The target is acyl-coenzyme A thioesterase 13 from the grass family, Poaceae: MGKQEDHRSKDGEVAVEGGPVMDWQLEPGVASKLYDVFTVAGLRVDAIEPGRALICSFTVPTRLTDGSKRMHGGALASLVDLVGSAVFFAGGSPTTGVSLEITISYLNAARANEEIEIDARVLGIGETTGCVTVEVRKKGTGEVIAHGRHTKYLAVSSKL

The starting binder is a nanobody (VHH) of 118 residues: QVQLQESGGGLVQAGGSLRLSCAASGYTDSIFITGWYRQAPGKEREFVAAIFSGGDAGYADSVKGRFTISRDNAKNTVYLQMNSLKPEDTAVYYCAALSISNFGFPYWGQGTQVTVSS

Predicted starting complex, target first:
Amino acid sequence: MGKQEDHRSKDGEVAVEGGPVMDWQLEPGVASKLYDVFTVAGLRVDAIEPGRALICSFTVPTRLTDGSKRMHGGALASLVDLVGSAVFFAGGSPTTGVSLEITISYLNAARANEEIEIDARVLGIGETTGCVTVEVRKKGTGEVIAHGRHTKYLAVSSKL
Amino acid sequence: QVQLQESGGGLVQAGGSLRLSCAASGYTDSIFITGWYRQAPGKEREFVAAIFSGGDAGYADSVKGRFTISRDNAKNTVYLQMNSLKPEDTAVYYCAALSISNFGFPYWGQGTQVTVSS
Repeated sequence: MGKQEDHRSKDGEVAVEGGPVMDWQLEPGVASKLYDVFTVAGLRVDAIEPGRALICSFTVPTRLTDGSKRMHGGALASLVDLVGSAVFFAGGSPTTGVSLEITISYLNAARANEEIEIDARVLGIGETTGCVTVEVRKKGTGEVIAHGRHTKYLAVSSKL
Repeated sequence: QVQLQESGGGLVQAGGSLRLSCAASGYTDSIFITGWYRQAPGKEREFVAAIFSGGDAGYADSVKGRFTISRDNAKNTVYLQMNSLKPEDTAVYYCAALSISNFGFPYWGQGTQVTVSS
């Protein structure tokens, strides 16, 4: 981890957990390039309904699979987080807000080289919050791989 | 970090055209969405168009068919071609970019004024 970790906070570090993770001292650009190439290279947008839905496609790269060639649950969670947040941004929100909760039910495996569809839709918007549902499916068959809820705090707050 | 600089705004007659530019500098490789938003006086900021890292684009209904968003990766610049402009397109236009490495916290430009006269 190097020098570590924070978000939230300036209380320093330690070896350990880290919120959004970008507090460490790496050369600017190198860490982000590695993260982006590792996690989202290949994500494509199939449809945008501003303020309502964002449908993306992704061919599961081997780098995001485990030894059984199953896509890691953490990689699915990252797609749910990213595409779910992007729905709000594509809908005109000046911020994607702060994540309050992301829940994911993993229903089936996606494997290396399979094409998946990430279907994010606004479930509701309250006074200070918004919620999206995200369904991940195999594109050819429609088989559901994962289903998630992503709740955001959308009002201006201290950590925005 | 990413910095965005808009340019290309100005005064134009109704029916005319403008092309806005959004030049990105700093760490731009993690940007996966760049978009244009606009805000007229007394109104909330609204989505206009966005282009994704894969090249696909989306548009608000009010500008479909008139505006085209495009990207030049060599220049790290996103363009908004605005044709058939109407007085109701008058607003400050803001460029914004969402980055994977700064997830949830878009970068915003300073804005460029577009004024469409009758």

The site spans helical residues of the target, including Asp36, Leu82, Ala86 and Phe89, strand residues around Val45 and Ile48, and a loop containing Pro94 and Thr96. The nanobody meets it with all three CDR loops and part of its framework. Numbering is sequential along each chain, not by an antibody scheme. Every structure and outcome here is a computed prediction, not a measurement.

Would you class Ala96Ser, in the binder's CDR3, as affinity-enhancing, affinity-reducing or neutral? Neutral, by prediction. Alanine rests against target Phe89, and serine does the same. The added hydroxyl seems small enough to fit but brings no evident benefit, so the starting design remains the running best.

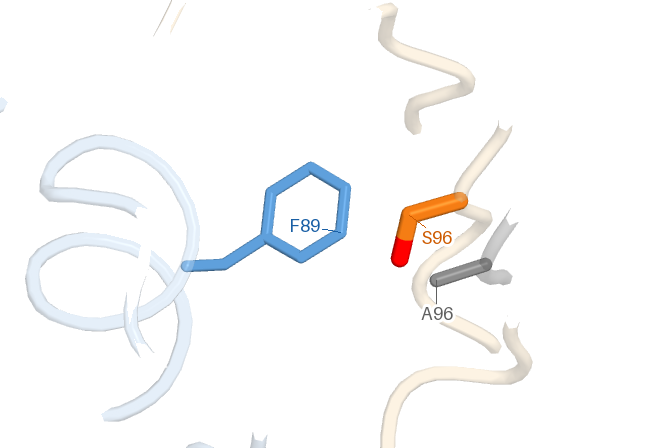
Ala96Ser beside target Phe89, with the old side chain gray, the new one orange and the target blue. These views use one predicted model apiece and draw its polar contacts as dashes; the description keeps to bonds found in a majority of the models.

May I ask whether Ala96Met is bad news for binding? Yes, it is predicted to be, and the mutation is dropped. Where alanine sits against target Phe89, methionine leaves the binder without a reliable modelled placement. Its longer side chain may need more room than the position offers.

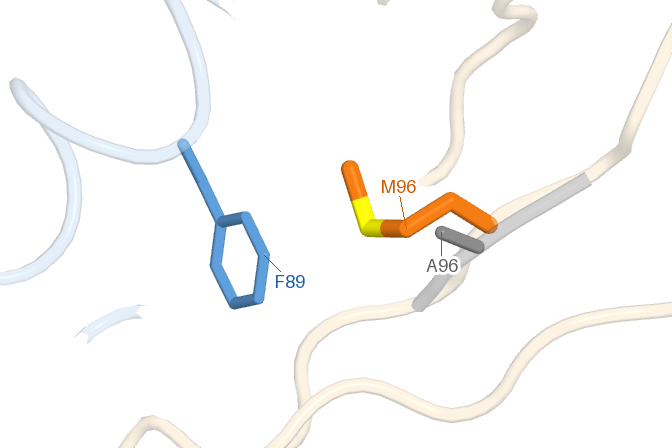
Ala96Met, shown with target Phe89.

Is Ala96Tyr deleterious to binding of the target? Yes, predicted binding weakens. An aromatic ring might seem a natural partner for target Phe89, but the complex can no longer be modelled with confidence. With serine tolerated and both methionine and tyrosine disfavored, size is the likely constraint, and the binder keeps Ala96.

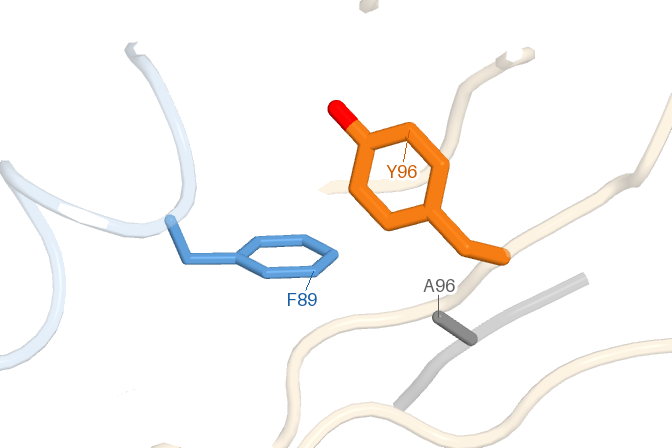
A close view of Ala96Tyr and target Phe89.

Which binds more strongly, the design with Asp56Phe in CDR2 or the running best? Neither; the predictions look equivalent. Aspartate only grazes target Arg44, Val45 and Asp46, whereas phenylalanine lies along target Val45, Asp46, Ala47 and Ile48. The contacts do not explain why this broader coverage earns nothing, and the mutation is not kept.

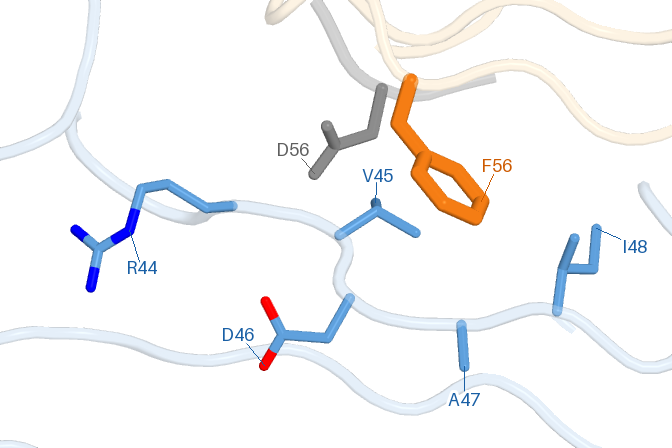
Asp56Phe alongside the target stretch from Arg44 to Ile48.

Is binding lost with Tyr27Asp, in CDR1? No, it is predicted to be preserved. Tyrosine leans on target Ser32, while the shorter aspartate finds no lasting partner. Elsewhere, binder Ile100 picks up a contact with target Val37. The tyrosine's contact appears dispensable, but removing it offers no advantage, so the running best is unchanged.

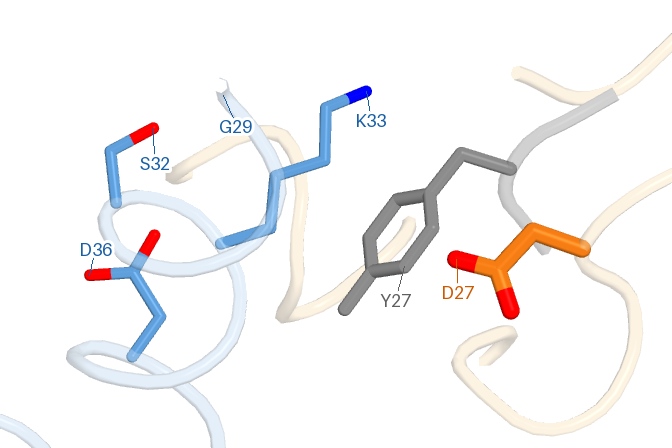
Tyr27Asp with target Gly29, Ser32, Lys33 and Asp36.

Does Phe52Trp, in CDR2, count as affinity-enhancing, affinity-reducing or neutral? Its computed effect is neutral. Phenylalanine sits on a hydrophobic patch made of target Val45, Ile48 and Leu54. Tryptophan keeps target Val45 and Ile48 but trades Leu54 for Ala47, and binder Ile100 loses touch with target Asp36. The larger ring seems to be accommodated without gain, and the binder retains Phe52.

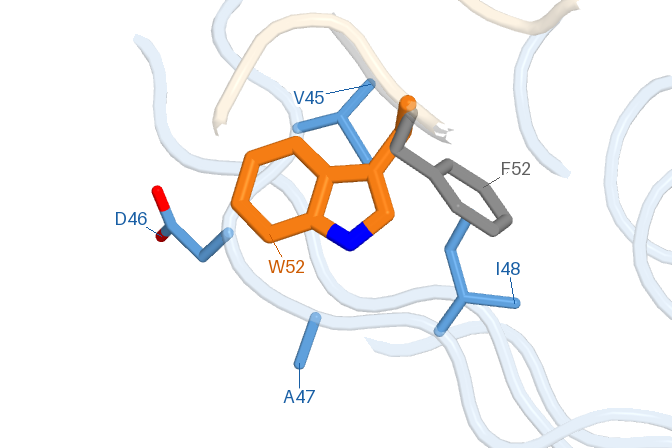
Phe52Trp near target Val45 through Ile48, with the old binder laid onto the new pose.

Might Tyr59Asp, also in CDR2, be bad news for the binder? No, the prediction is neither good nor bad. Tyrosine only brushes target Pro50, and aspartate makes no consistent contact. The position probably lies too far toward the rim for this change to matter, and the starting design stays in place.

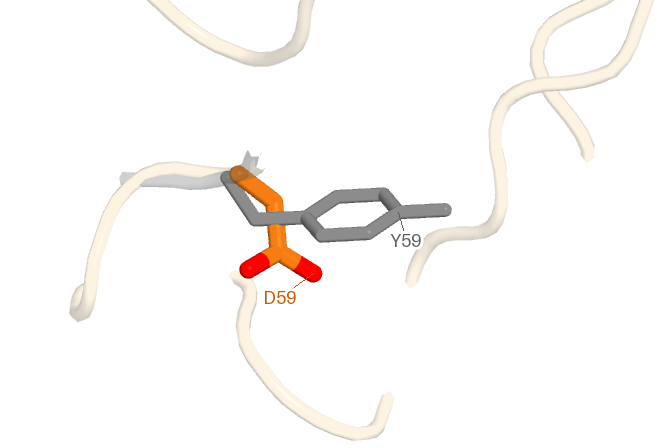
Tyr59Asp, with the old binder laid onto the new pose and no target residue near enough to draw.

Is Ile33Val, in CDR1, deleterious to binding? No, it is predicted to be advantageous. Both side chains lie against target Phe89, so the contacts alone do not explain the gain. Valine keeps isoleucine's branched, hydrophobic character with one carbon fewer, which may ease the fit around the ring. This design becomes the running best.

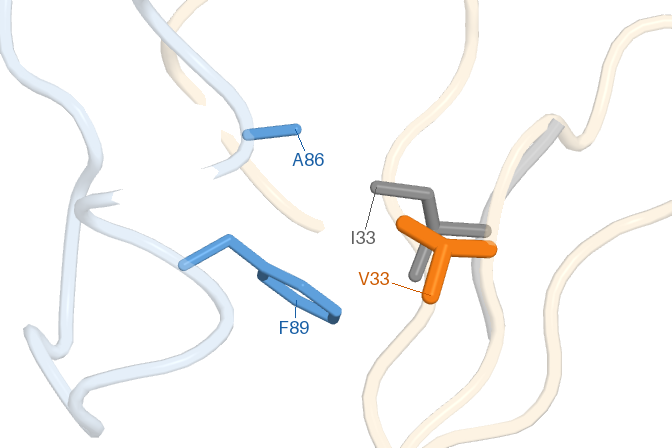
Ile33Val next to target Ala86 and Phe89.

How does Phe52Leu rank against the running best? The running best is predicted to bind far more strongly, and it stands. Its Phe52 covers target Val45, Ile48 and Leu54, whereas the leucine design settles into no trustworthy pose. Hydrophobicity alone appears insufficient here; the patch may need the reach and flat face of a phenyl ring.

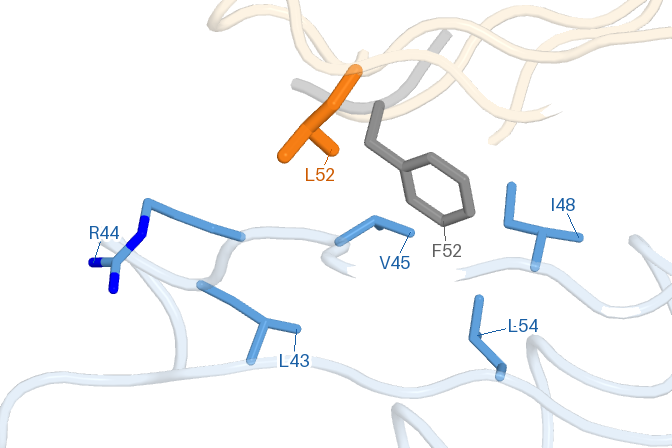
Phe52Leu among target Leu43, Arg44, Val45, Ile48 and Leu54.

Is binding lost with Phe32Ile, in CDR1? Yes, modelled binding declines. In the running best, binder Phe32 touches target Leu43, Leu82 and Ala86, spanning nonpolar residues from a loop and a helix. With isoleucine the binder's placement becomes uncertain, perhaps because a shorter, branched side chain cannot bridge that gap. Phenylalanine stays.

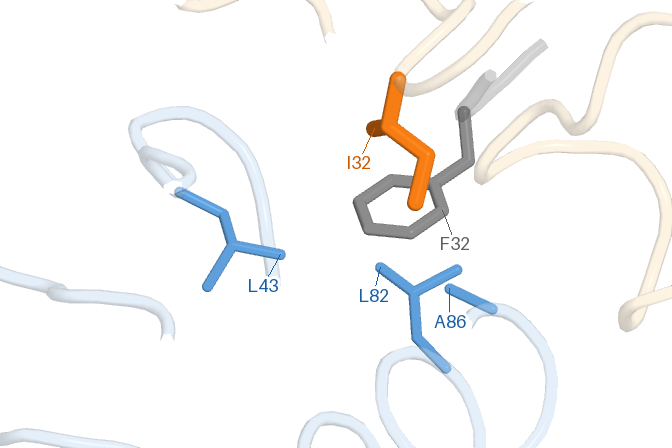
Phe32Ile with target Leu43, Leu82 and Ala86.

How would you classify Phe103Leu, in CDR3: affinity-enhancing, affinity-reducing or neutral? Affinity-enhancing, according to the prediction. Leucine preserves phenylalanine's contacts with target Asp81 and Leu82, adds target Ser85, and forms a hydrogen bond through its backbone to target Thr96. The smaller side chain may let the loop settle closer to the helix. The mutation joins Ile33Val in the running best.

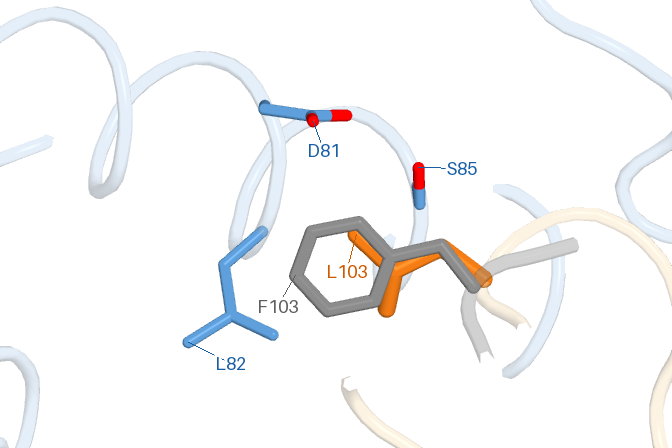
Phe103Leu beside target Asp81, Leu82 and Ser85.

If you don't mind my asking, is Leu98Val, in CDR3, bad news for binding? Yes, the predicted loss is large. Leucine lies across target Ser85, Ala86 and Phe89, and the valine design yields no dependable complex. Valine is shorter and branches nearer the backbone, so it probably cannot fill the same space against the helix. The binder keeps Leu98.

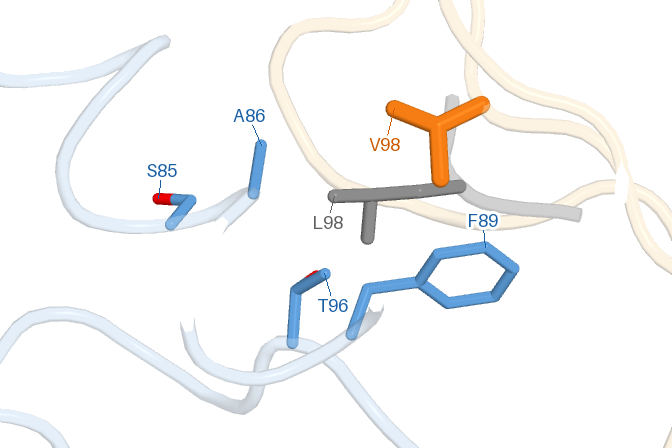
Leu98Val with target Ser85, Ala86, Phe89 and Thr96.

Is Phe52Trp deleterious now that the binder carries Ile33Val and Phe103Leu? Yes, severely so in the prediction, and it is discarded. Phenylalanine here contacts target Val45, Leu54 and Ala86, while tryptophan leaves the binding mode unresolved. The same mutation is neutral in the starting design, so the intervening changes may have left less freedom to absorb a larger ring. Tolerance in one background need not carry over to another.

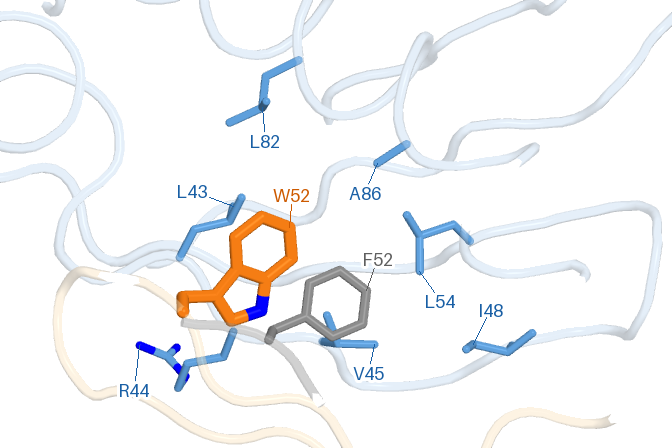
Phe52Trp amid target residues including Leu43, Val45, Ile48, Leu54, Leu82 and Ala86.

Which holds the target more strongly, the Phe52Tyr design or the running best? The running best is expected to, and it stays. Phenylalanine's contacts with target Val45, Leu54 and Ala86 dwindle to a glancing touch between tyrosine and target Val45. The only addition is a hydroxyl, which is plausibly too polar or too bulky for this nonpolar patch.

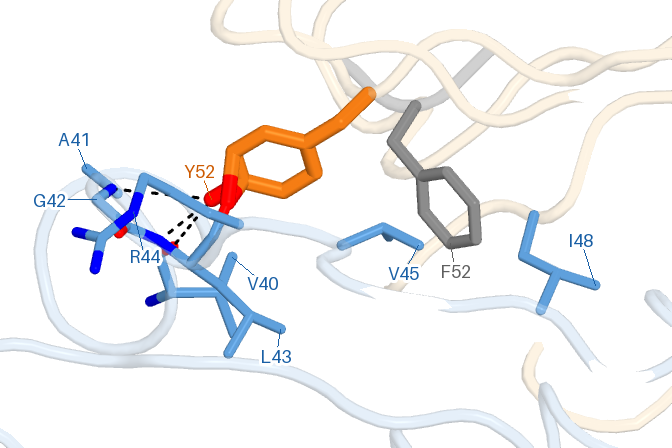
Phe52Tyr near target Val40 through Val45 and Ile48.

Is binding lost with Gly104Glu, in CDR3? No, the prediction shows a gain. Glycine's backbone forms hydrogen bonds with target Thr95, Thr96 and Gly97. Glutamate retains backbone bonds to target Thr96 and Gly97 and also rests against target Gly97 and Val98, although binder Asp29 loses its contact with target Lys33. No salt bridge appears, so the benefit may come from the added packing. The mutation is carried forward.

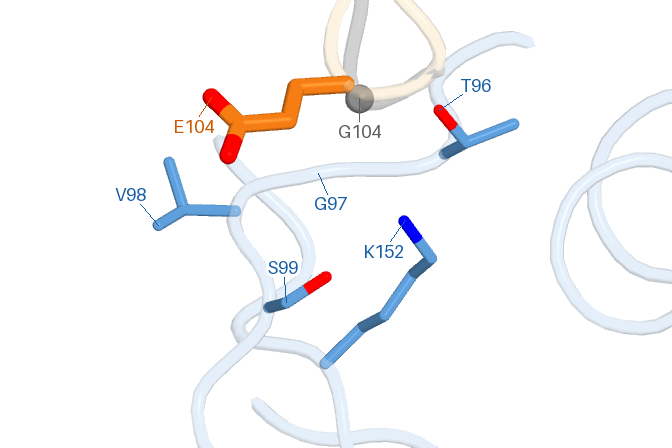
Gly104Glu with target Thr96, Gly97, Val98, Ser99 and Lys152.

Taken together, are Asp56Arg in CDR2 and Phe105Thr in CDR3 affinity-enhancing, affinity-reducing or neutral? The pair is computed to enhance affinity, and both enter the running best. Aspartate touches target Val45 and hydrogen-bonds to its backbone; the longer arginine lies along target Val45 and Asp46 and bonds to the backbone of the latter. A positive charge may also suit that acidic neighbor better.

Meanwhile, phenylalanine's contacts with target Val98 and Ala155 give way to threonine's faint touch on target Thr96. Binder Tyr27 gains contacts with target Lys33 and Asp36, including a hydrogen bond to the aspartate, and binder Ile100 parts from target Tyr35. Neither mutation is tried alone, so neither can be given the credit.

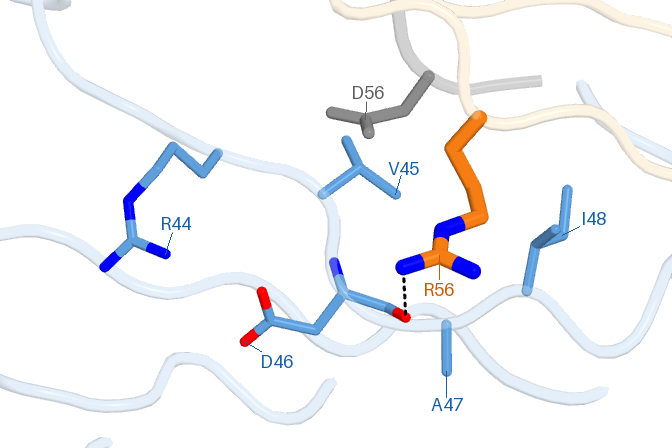
Asp56Arg along target residues Arg44 to Ile48.

May I ask if Glu104Arg is bad news for binding? Yes, very bad news by prediction, and glutamate stays. Glutamate touches target Val98 and pairs backbone to backbone with target Gly97. Arginine instead forms salt bridges with target Asp36 and Asp81, touches target Leu82 and makes a backbone hydrogen bond to target Thr96. The pose shifts, and binder Tyr27 loses its hold on target Lys33 and Asp36. The new charge pairs look attractive, but they may draw the binder out of a better overall arrangement.

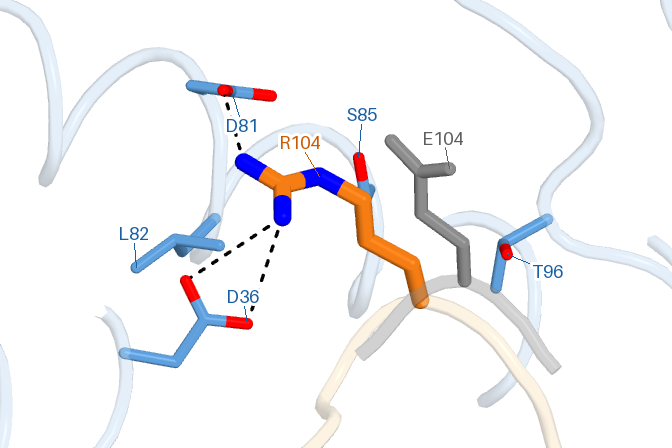
Glu104Arg with target Asp36, Asp81, Leu82, Ser85 and Thr96, the old binder laid onto the new pose.

Is Tyr27Lys deleterious to binding of the target? No, it is modelled as neutral. Tyrosine lies against target Lys33 and Asp36 and hydrogen-bonds to the latter, whereas lysine keeps no stable contact. Binder Ile100 gains target Val37, which may partly compensate. As with aspartate at this position, the tyrosine seems replaceable, and the running best is unchanged.

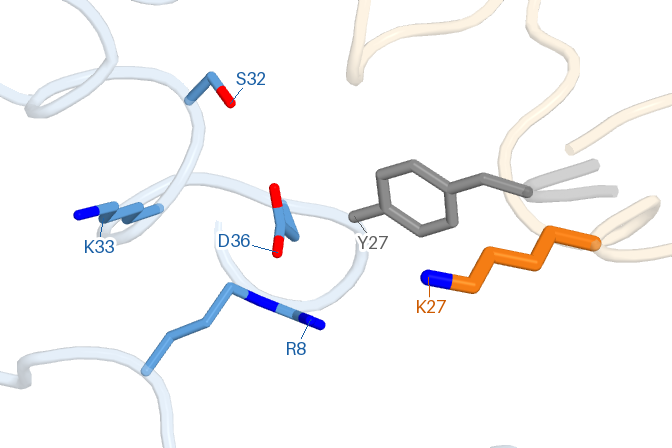
Tyr27Lys with target Arg8, Ser32, Lys33 and Asp36.

The best design overall carries Ile33Val, Asp56Arg, Phe103Leu, Gly104Glu and Phe105Thr, and is predicted to bind far better than the start: QVQLQESGGGLVQAGGSLRLSCAASGYTDSIFVTGWYRQAPGKEREFVAAIFSGGRAGYADSVKGRFTISRDNAKNTVYLQMNSLKPEDTAVYYCAALSISNLETPYWGQGTQVTVSS

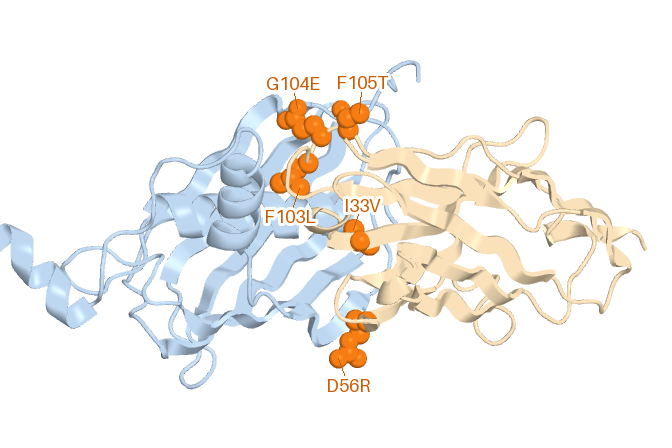
The whole final complex, with the target pale blue, the binder pale orange and the side chains that differ from the start as orange spheres.

For this target, the predictions favor a hydrophobic core of closely fitted side chains. Target Phe89 is surrounded by binder Val33, Tyr37, Ala96, Leu98 and Pro106. There, binder position 96 should stay small, 98 does far better with leucine than valine, and 33 prefers valine to isoleucine. Phenylalanine is favored at binder position 32, against target Leu43, Leu82 and Ala86, and at 52, against target Val45, Ile48 and Leu54. Leucine suits binder position 103, beside target Asp81, Leu82 and Ser85.

Around that core, the predictions favor binder Glu104, with its backbone bonded to target Gly97 and a contact with target Val98, and binder Arg56 and Thr105 as a pair. Binder positions 27 and 59 tolerate the replacements tried. The changes to avoid in the binder are bulk at 96, shorter branched residues at 32 or 98, leucine, tyrosine or tryptophan at 52 in the improved design, and arginine at 104, whose salt bridges come with a shifted pose and much weaker predicted binding.